The target was a DUF2794 domain-containing protein from Alphaproteobacteria.

Target sequence: MGVVPFPQRKDAQVGFDRAELARILDLYGRMVAAGHWRDYAIELGREAAVFSAFRRTAERPEIRVEKRPALRQRQGMWALVGEAGAVLKRGHDLGPVLAPVERRLMKLVEE

Starting antibody Fv, numbered sequentially along each chain: VH: QVQLQESGPGLVKPSQTLSLTCSFSGFPLNNPLISLGWIRQPSGKGLEWLAYINVKDDKSYNPSLKSRLTISKDTSKNQVSLKITSVTAADTAVYFCARSFSNIVVYWGQGTLVTVSS VL: DIQMTQSTSSLSASVGDRVTITCRASQRITSYLAWYQQKPGKAVKLLIYYASFLRSGVPSRFSGSGSGTDYTLTISSLQQEDFATYFCQQALSTPLTFGQGTKLEIK

Backbone model:
């Protein structure tokens, strides 16, 4: 059995690699279990990959996780963006950028 | 009020099985975000994670000890138990019950000393 | 497995000093790191989670920082009750592993 050919790609798109997406979806699943989120969307573009999480279907996203490789050499390619469009956290590594969401979950179990 | 209380034998002879029980209160055992488990500290040494169990009965063990460890829970009694088979002096330690969230220990028990001696 | 190293086993300081305790991971742990305080005769306390977030009820003189493989716990003005052993722990993957501990002694 030989190697299966991969699909033809026309343009380079920014995407999440397997480990990145697995970490984001793990956090998403825990937020769903906590009753905070119901739906998500992934948008892949030339400049960014965006994971959006929603409290309810057809609302504006509560949180977006953005990957922008062009910012790698400056403030970092990862951003956590809030409902009003404000950048809540930016950085070079995904974990620190997701930490504000992890903190929300931790507060549910602290007290 | 979250409370965790370890119960153990105090003294165990080499080659026997060490059995520990953690009784807990102040939280439901149906929360999918938490795990319960065990961490130990040999005298004058650092902390060593042993095992976790969650509401779905998913279990994880320290691979260095995996063949000797069994973790279980009894939700009707609000208890989590650990067994360590074939103990030696190296298993002498303070054993802590732990309640974790995302692999971070949010609540620790007070610990119970187990001594393995002839 | 991820090894956590606290290169200093004990540290002496005076009340009022700024104290920094360091922790290094054998590979990147992307801020999945916790700090704990252990005092004789008392339950171990979680101080800091996700490298930099202070647990509710922990005094504000405690703070955490770092990224990648290098992390620090800082006590901005040491108090007499801060005499304890401090452990870091990586929370990224099993087996969960702790640093060896740093015993903070008050002069």
């Amino acid at each position: 059995m030989g190697v299966v050919p991969f699909p033809q790609r026309k343009d380079a798109q920014v995407g999440f690699d397997r480990a990145e997406l697995a970490r984001i979806l793990d956090l998403y699943g825990r937020m769903v279990a906590a009753g905070h989120w119901r739906d998500y969307a992934i948008e892949l573009g030339r400049e960014a990959a965006v994971f959006s999480a929603f409290r309810r279907t057809a609302e504006r996203p509560e949180i977006r996780v953005e990957k922008r490789p062009a910012l790698r050499q400056r403030q970092g390619m990862w951003a956590l963006v809030g409902e009003a469009g404000a950048v809540l956290k930016r950085g070079h590594d995904l974990g620190p950028v997701l930490a504000p969401v992890e903190r929300r979950l931790m507060k549910l179990v602290e007290e | 009020q979250v409370q965790l209380q370890e119960s153990g034998p105090g003294l165990v002879k080499p080659s026997q099985t060490l059995s520990l029980t953690c009784s807990f209160s102040g939280f439901p055992l149906n929360n999918p975000l938490i795990s319960l488990g065990w961490i130990r500290q040999p005298s004058g040494k650092g902390l060593e994670w042993l095992a976790y169990i969650n509401v779905k009965d998913d279990k994880s063990y320290n691979p260095s000890l995996k063949s000797r460890l069994t973790i279980s829970k009894d939700t009707s009694k609000n208890q989590v138990s650990l067994k360590i088979t074939s103990v030696t002096a190296a298993d002498t330690a303070v054993y802590f019950c732990a309640r974790s969230f995302s692999n971070i220990v949010v609540y620790w028990g007070q610990g119970t000393l187990v001594t393995v001696s002839s | 497995d991820i090894q956590m190293t606290q290169s200093t086993s004990s540290l002496s300081a005076s009340v009022g000093d700024r104290v920094t305790i360091t922790c290094r991971a054998s590979q990147r742990i992307t801020s999945y790191l916790a700090w704990y305080q252990q005092k004789p005769g008392k339950a171990v306390k979680l101080l800091i989670y996700y490298a930099s977030f202070l647990r509710s009820g922990v005094p504000s003189r405690f703070s955490g920082s770092g990224s990648g493989t290098d992390y620090t716990l800082t006590i901005s003005s040491l108090q007499q009750e801060d005499f304890a052993t401090y452990f870091c722990q990586q929370a990224l993957s099993t087996p969960l592993t702790f640093g060896q501990g740093t015993k903070l002694e008050i002069k």

All structures and binding effects here were computed rather than measured, and may be mistaken.

The first mutant, VH S102→L, gave a predicted loss of binding. The CDR-H3 serine had only grazed target R30, and with leucine in its place the complex could not be modelled with confidence. Such a faint contact did not explain the loss, though the loop may have needed a small or polar residue here.

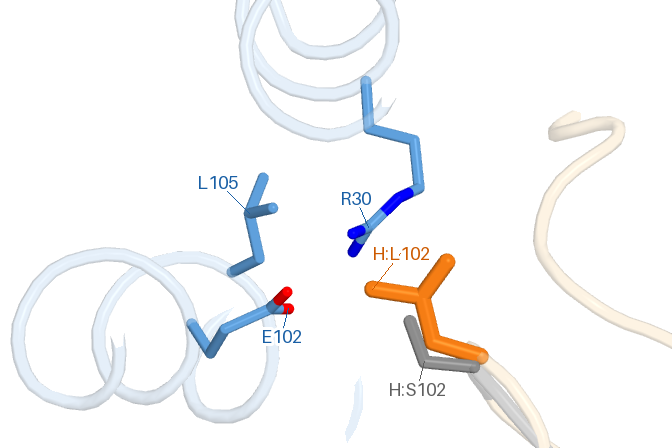
VH S102→L overlaid on the starting pose, with the old side chain in gray, the new one in orange and target R30, E102 and L105 in blue. Throughout, dashed lines are the polar contacts of just the one model drawn; the text goes by what most predictions agree on, which may be fewer bonds.

With VL Y50→N, predicted binding was essentially unchanged. The CDR-L2 tyrosine had packed against target E102 and hydrogen-bonded to it, and asparagine did both, while VH S102 settled against target R30. A smaller neutral hydrogen-bond donor apparently served as well as the ring at this stage. With nothing gained, the working design kept its tyrosine.

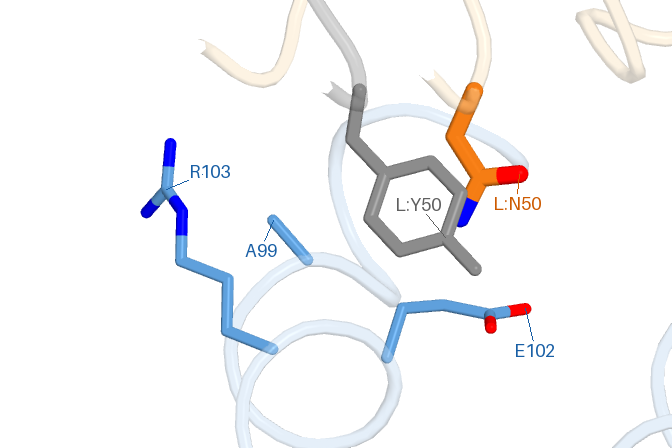
VL Y50→N beside target A99, E102 and R103.

At the same position, VL Y50→K was predicted to destabilize the complex severely. Lysine might have seemed a natural partner for target E102, yet the mutant had no reliable binding pose. Since neutral asparagine had been tolerated, losing the ring was an unlikely cause. More plausibly, a long, positively charged side chain was unwelcome so near target R103.

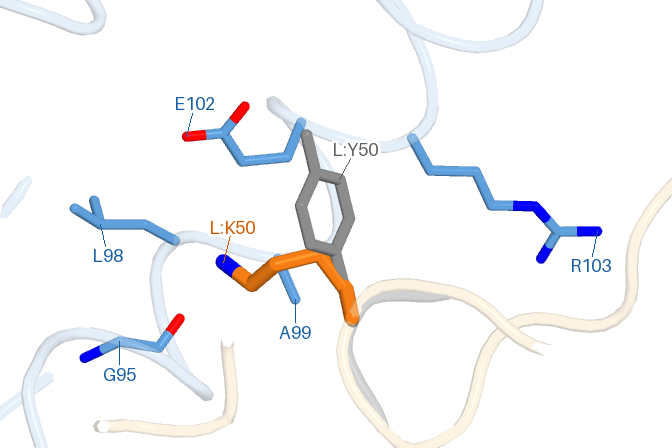
VL Y50→K overlaid on the starting pose, with target G95, L98, A99, E102 and R103.

VL T30→S made no appreciable difference to predicted binding and was not kept. Both side chains merely brushed target R23 and G95 from CDR-L1, so the threonine's extra methyl group seemed to contribute little.

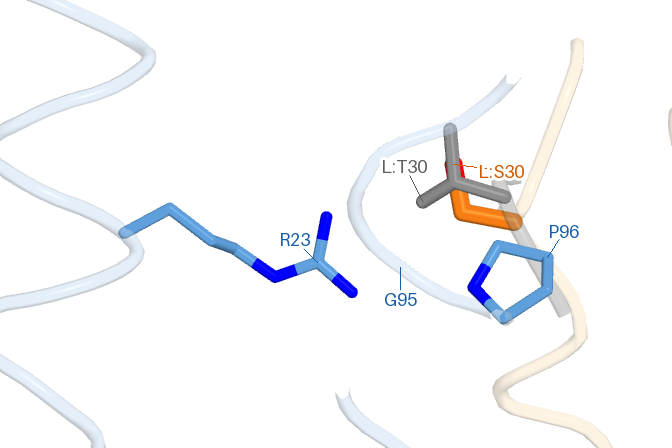
VL T30→S near target R23, G95 and P96.

Predicted binding was reduced by VL R55→N. This CDR-L2 arginine had made only marginal contact with target E110, and the mutant could not be placed on the target with any certainty. Opposite charges attract even without close packing, so removing the positive charge may have cost more than that light contact suggested.

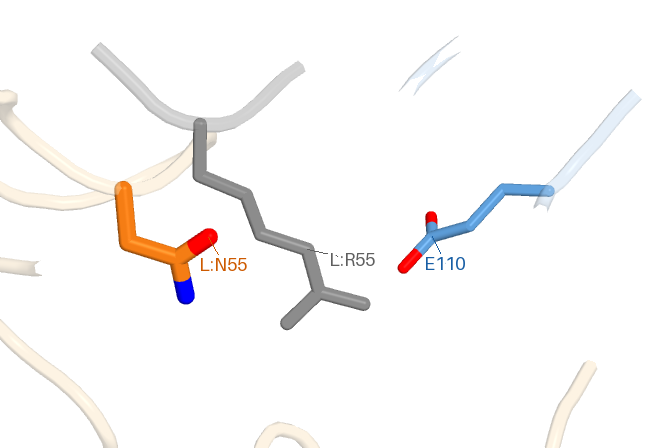
VL R55→N and target E110.

The framework mutation VL Y49→R produced a large predicted loss. The tyrosine had lain against target M106, as had VH F101, I104 and V106, and no dependable pose emerged with arginine. Putting a charge into that hydrophobic cluster was probably costly.

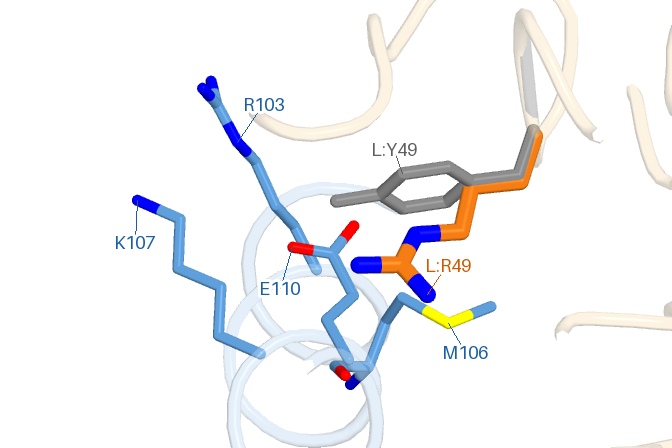
VL Y49→R overlaid on the starting pose, with target R103, M106, K107 and E110.

VL Y49→Q also reduced predicted binding sharply, again leaving the binding geometry uncertain. Glutamine is neutral, so charge alone could not account for both results. What the two mutants shared was the loss of the aromatic ring, whose broad face likely suited the sulfur-containing side chain of target M106. The starting sequence remained the working design.

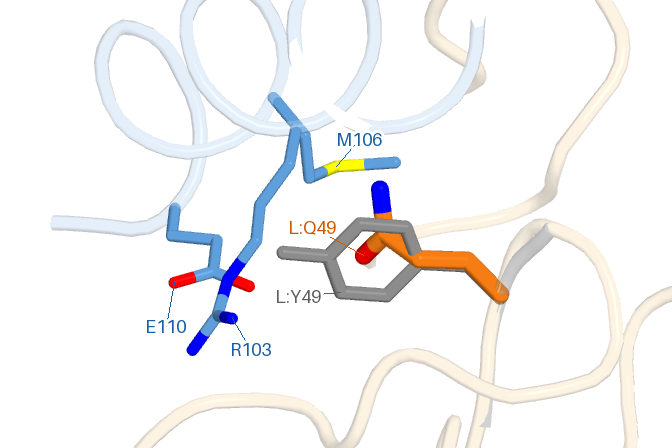
VL Y49→Q overlaid on the starting pose, with target R103, M106 and E110.

In CDR-H3, VH F101→Y was predicted to stabilize the complex greatly. Phenylalanine had packed against target L105, M106 and V109. Tyrosine kept the latter two contacts and exchanged the first for packing and a hydrogen bond with target R30. Elsewhere, VH L33 reached target V109, VL Y50 met target R30, and VL F53 met target P96. Tyrosine seemed well matched to the edge of a hydrophobic patch, where its ring could stay in contact while its hydroxyl found a polar partner. This mutant became the working design.

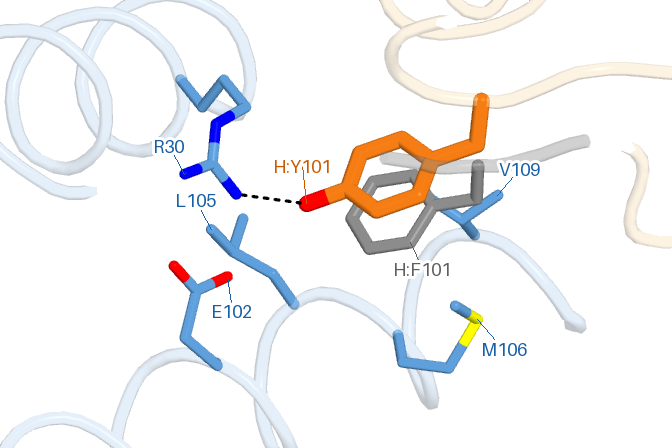
VH F101→Y among target R30, E102, L105, M106 and V109.

VH P32→L left predicted binding about where it was. Proline and leucine each just skimmed target A33 from CDR-H1, suggesting that neither a rigid backbone nor extra hydrophobic bulk mattered much here. The proline stayed.

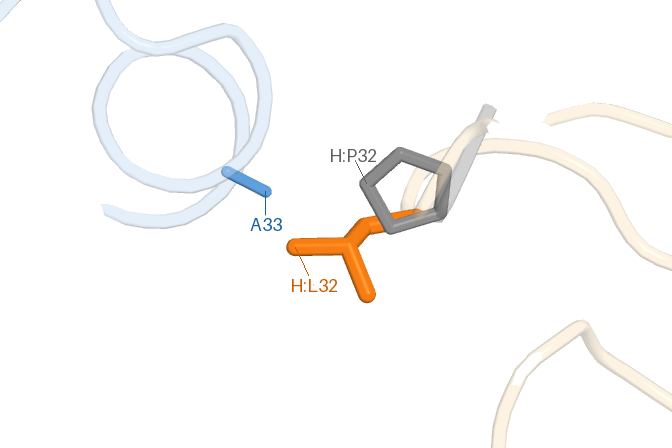
VH P32→L next to target A33.

VL F53→I brought a predicted gain. The CDR-L2 phenylalanine had rested on target G95, P96, A99 and E102, whereas isoleucine sat further along the helix, on target A99, E102 and R103. VH V106 also picked up a contact with target E110. The compact, branched side chain may have fitted better between the alanine and the aliphatic stems of the two charged residues. It joined VH Y101 in the working design.

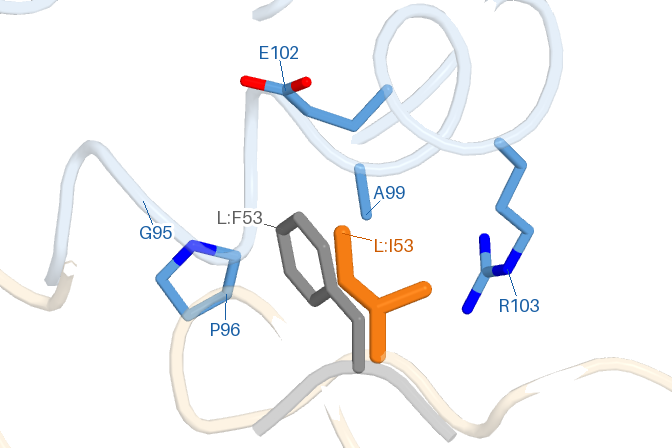
VL F53→I with target G95, P96, A99, E102 and R103.

Next door, VL S52→F had a neutral effect on predicted binding and was set aside. Serine had scarcely reached target P96, while phenylalanine packed against it. The added contact brought no evident benefit, perhaps because much of the ring remained exposed at the rim of the interface.

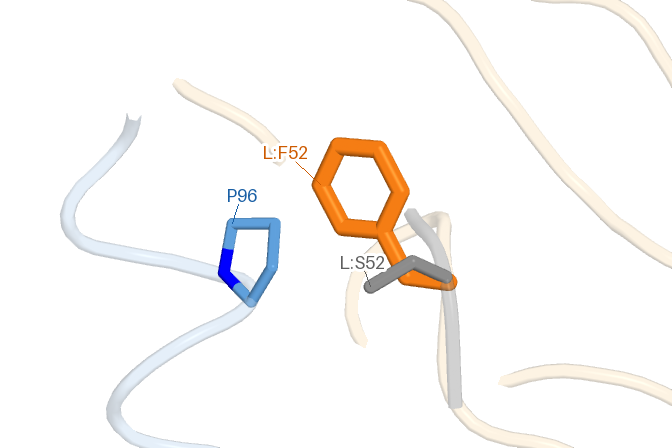
VL S52→F beside target P96.

VL Y32→A was predicted to destabilize the complex. In the working design this CDR-L1 tyrosine lay against target R23 and hydrogen-bonded to target D26, but alanine made no lasting contact with the target. A methyl group presumably could not span the gap or replace either interaction, and the tyrosine was retained.

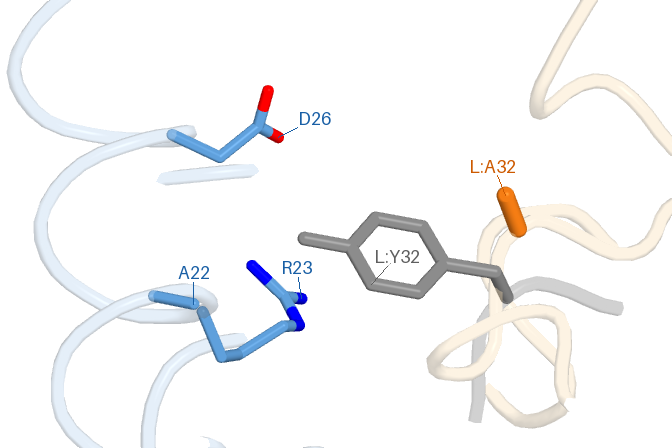
VL Y32→A with target A22, R23 and D26.

VL T30→S was then tried in the updated working design, and predicted binding was again unchanged. Threonine made glancing contacts with target A19 and R23, and serine only with the latter. The position looked peripheral in both backgrounds, and threonine stayed.

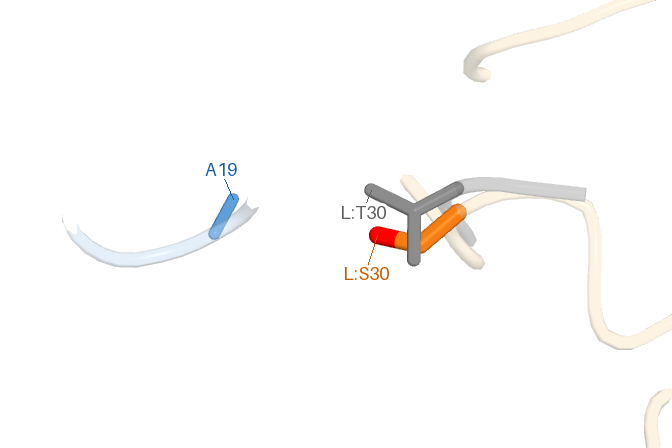
VL T30→S near target A19.

For VH L33→T, the result was a predicted loss. The CDR-H1 leucine had packed against target R30 and A33, whereas threonine hardly reached the arginine. The contacts of VH Y101 with target M106 and of VH V106 with target E110 disappeared too. The longer nonpolar side chain thus appeared both to cover its own patch and to help seat CDR-H3, and it was kept.

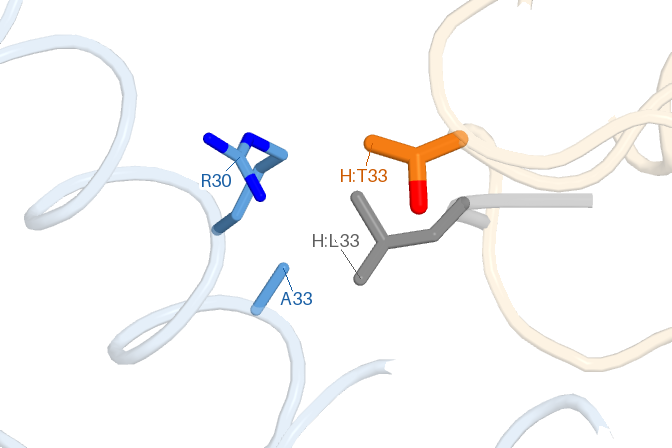
VH L33→T facing target R30 and A33.

With VL S31→D, predicted binding improved. The CDR-L1 serine had had no consistent partner, but aspartate packed against target R23 and formed a salt bridge with it. VL Y50 also gained contact with that arginine, while VH V106 lost its contact with target E110. Placing a complementary charge at an otherwise idle position was the likely source of the gain, and the mutation was carried forward.

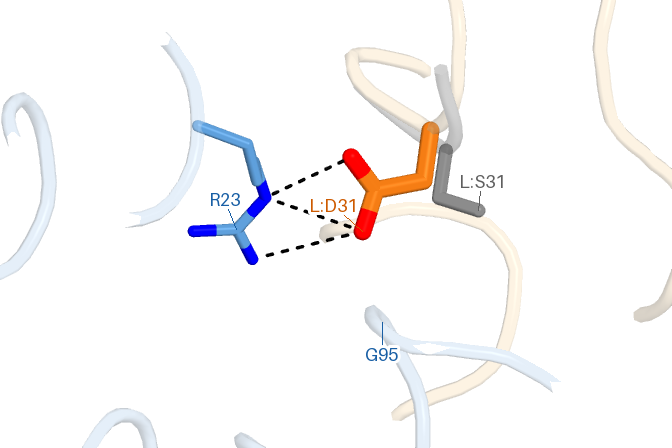
VL S31→D with target R23 and G95.

The best design overall therefore carried VH F101→Y / VL S31→D / VL F53→I, a large predicted gain over the start, and its interface was modelled with confidence.

Final sequence: VH: QVQLQESGPGLVKPSQTLSLTCSFSGFPLNNPLISLGWIRQPSGKGLEWLAYINVKDDKSYNPSLKSRLTISKDTSKNQVSLKITSVTAADTAVYFCARSYSNIVVYWGQGTLVTVSS VL: DIQMTQSTSSLSASVGDRVTITCRASQRITDYLAWYQQKPGKAVKLLIYYASILRSGVPSRFSGSGSGTDYTLTISSLQQEDFATYFCQQALSTPLTFGQGTKLEIK

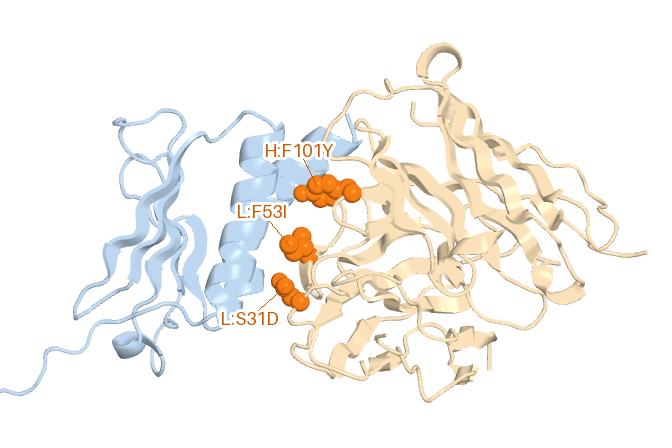
The whole final complex, with the target in pale blue, the binder in pale orange and the side chains that differ from the start as orange spheres.

Taken together, the predictions favored a hydrophobic center around target M106 and V109. VL Y49, VH Y101 and VH V106 covered the methionine, with the aromatic ring of VL Y49 appearing especially important, while VH I34, R99 and Y101 met the valine. VH R99 and Y107 hydrogen-bonded to the backbone of target V109 and E110, respectively, though neither was varied. On the flanks, aliphatic side chains were preferred: VH L33 against target R30 and A33, and VL I53 against target A99, E102 and R103.

Around that center, the predictions favored specific partners for the target's charged residues. Tyrosines combined packing with hydrogen bonding, VH Y101 and VL Y50 at target R30 and VL Y32 at target D26, although asparagine had been an adequate substitute for VL Y50 in the starting design. Salt bridges joined VL D31 to target R23 and VL R55 to target E110. The changes to avoid, by these predictions, were a flexible polar or charged replacement for VL Y49, lysine for VL Y50, leucine for VH S102, loss of the charge at VL R55, and shortening of VL Y32 or VH L33. Extra hydrophobic bulk at the rim, at VH P32 or VL S52, offered no predicted advantage.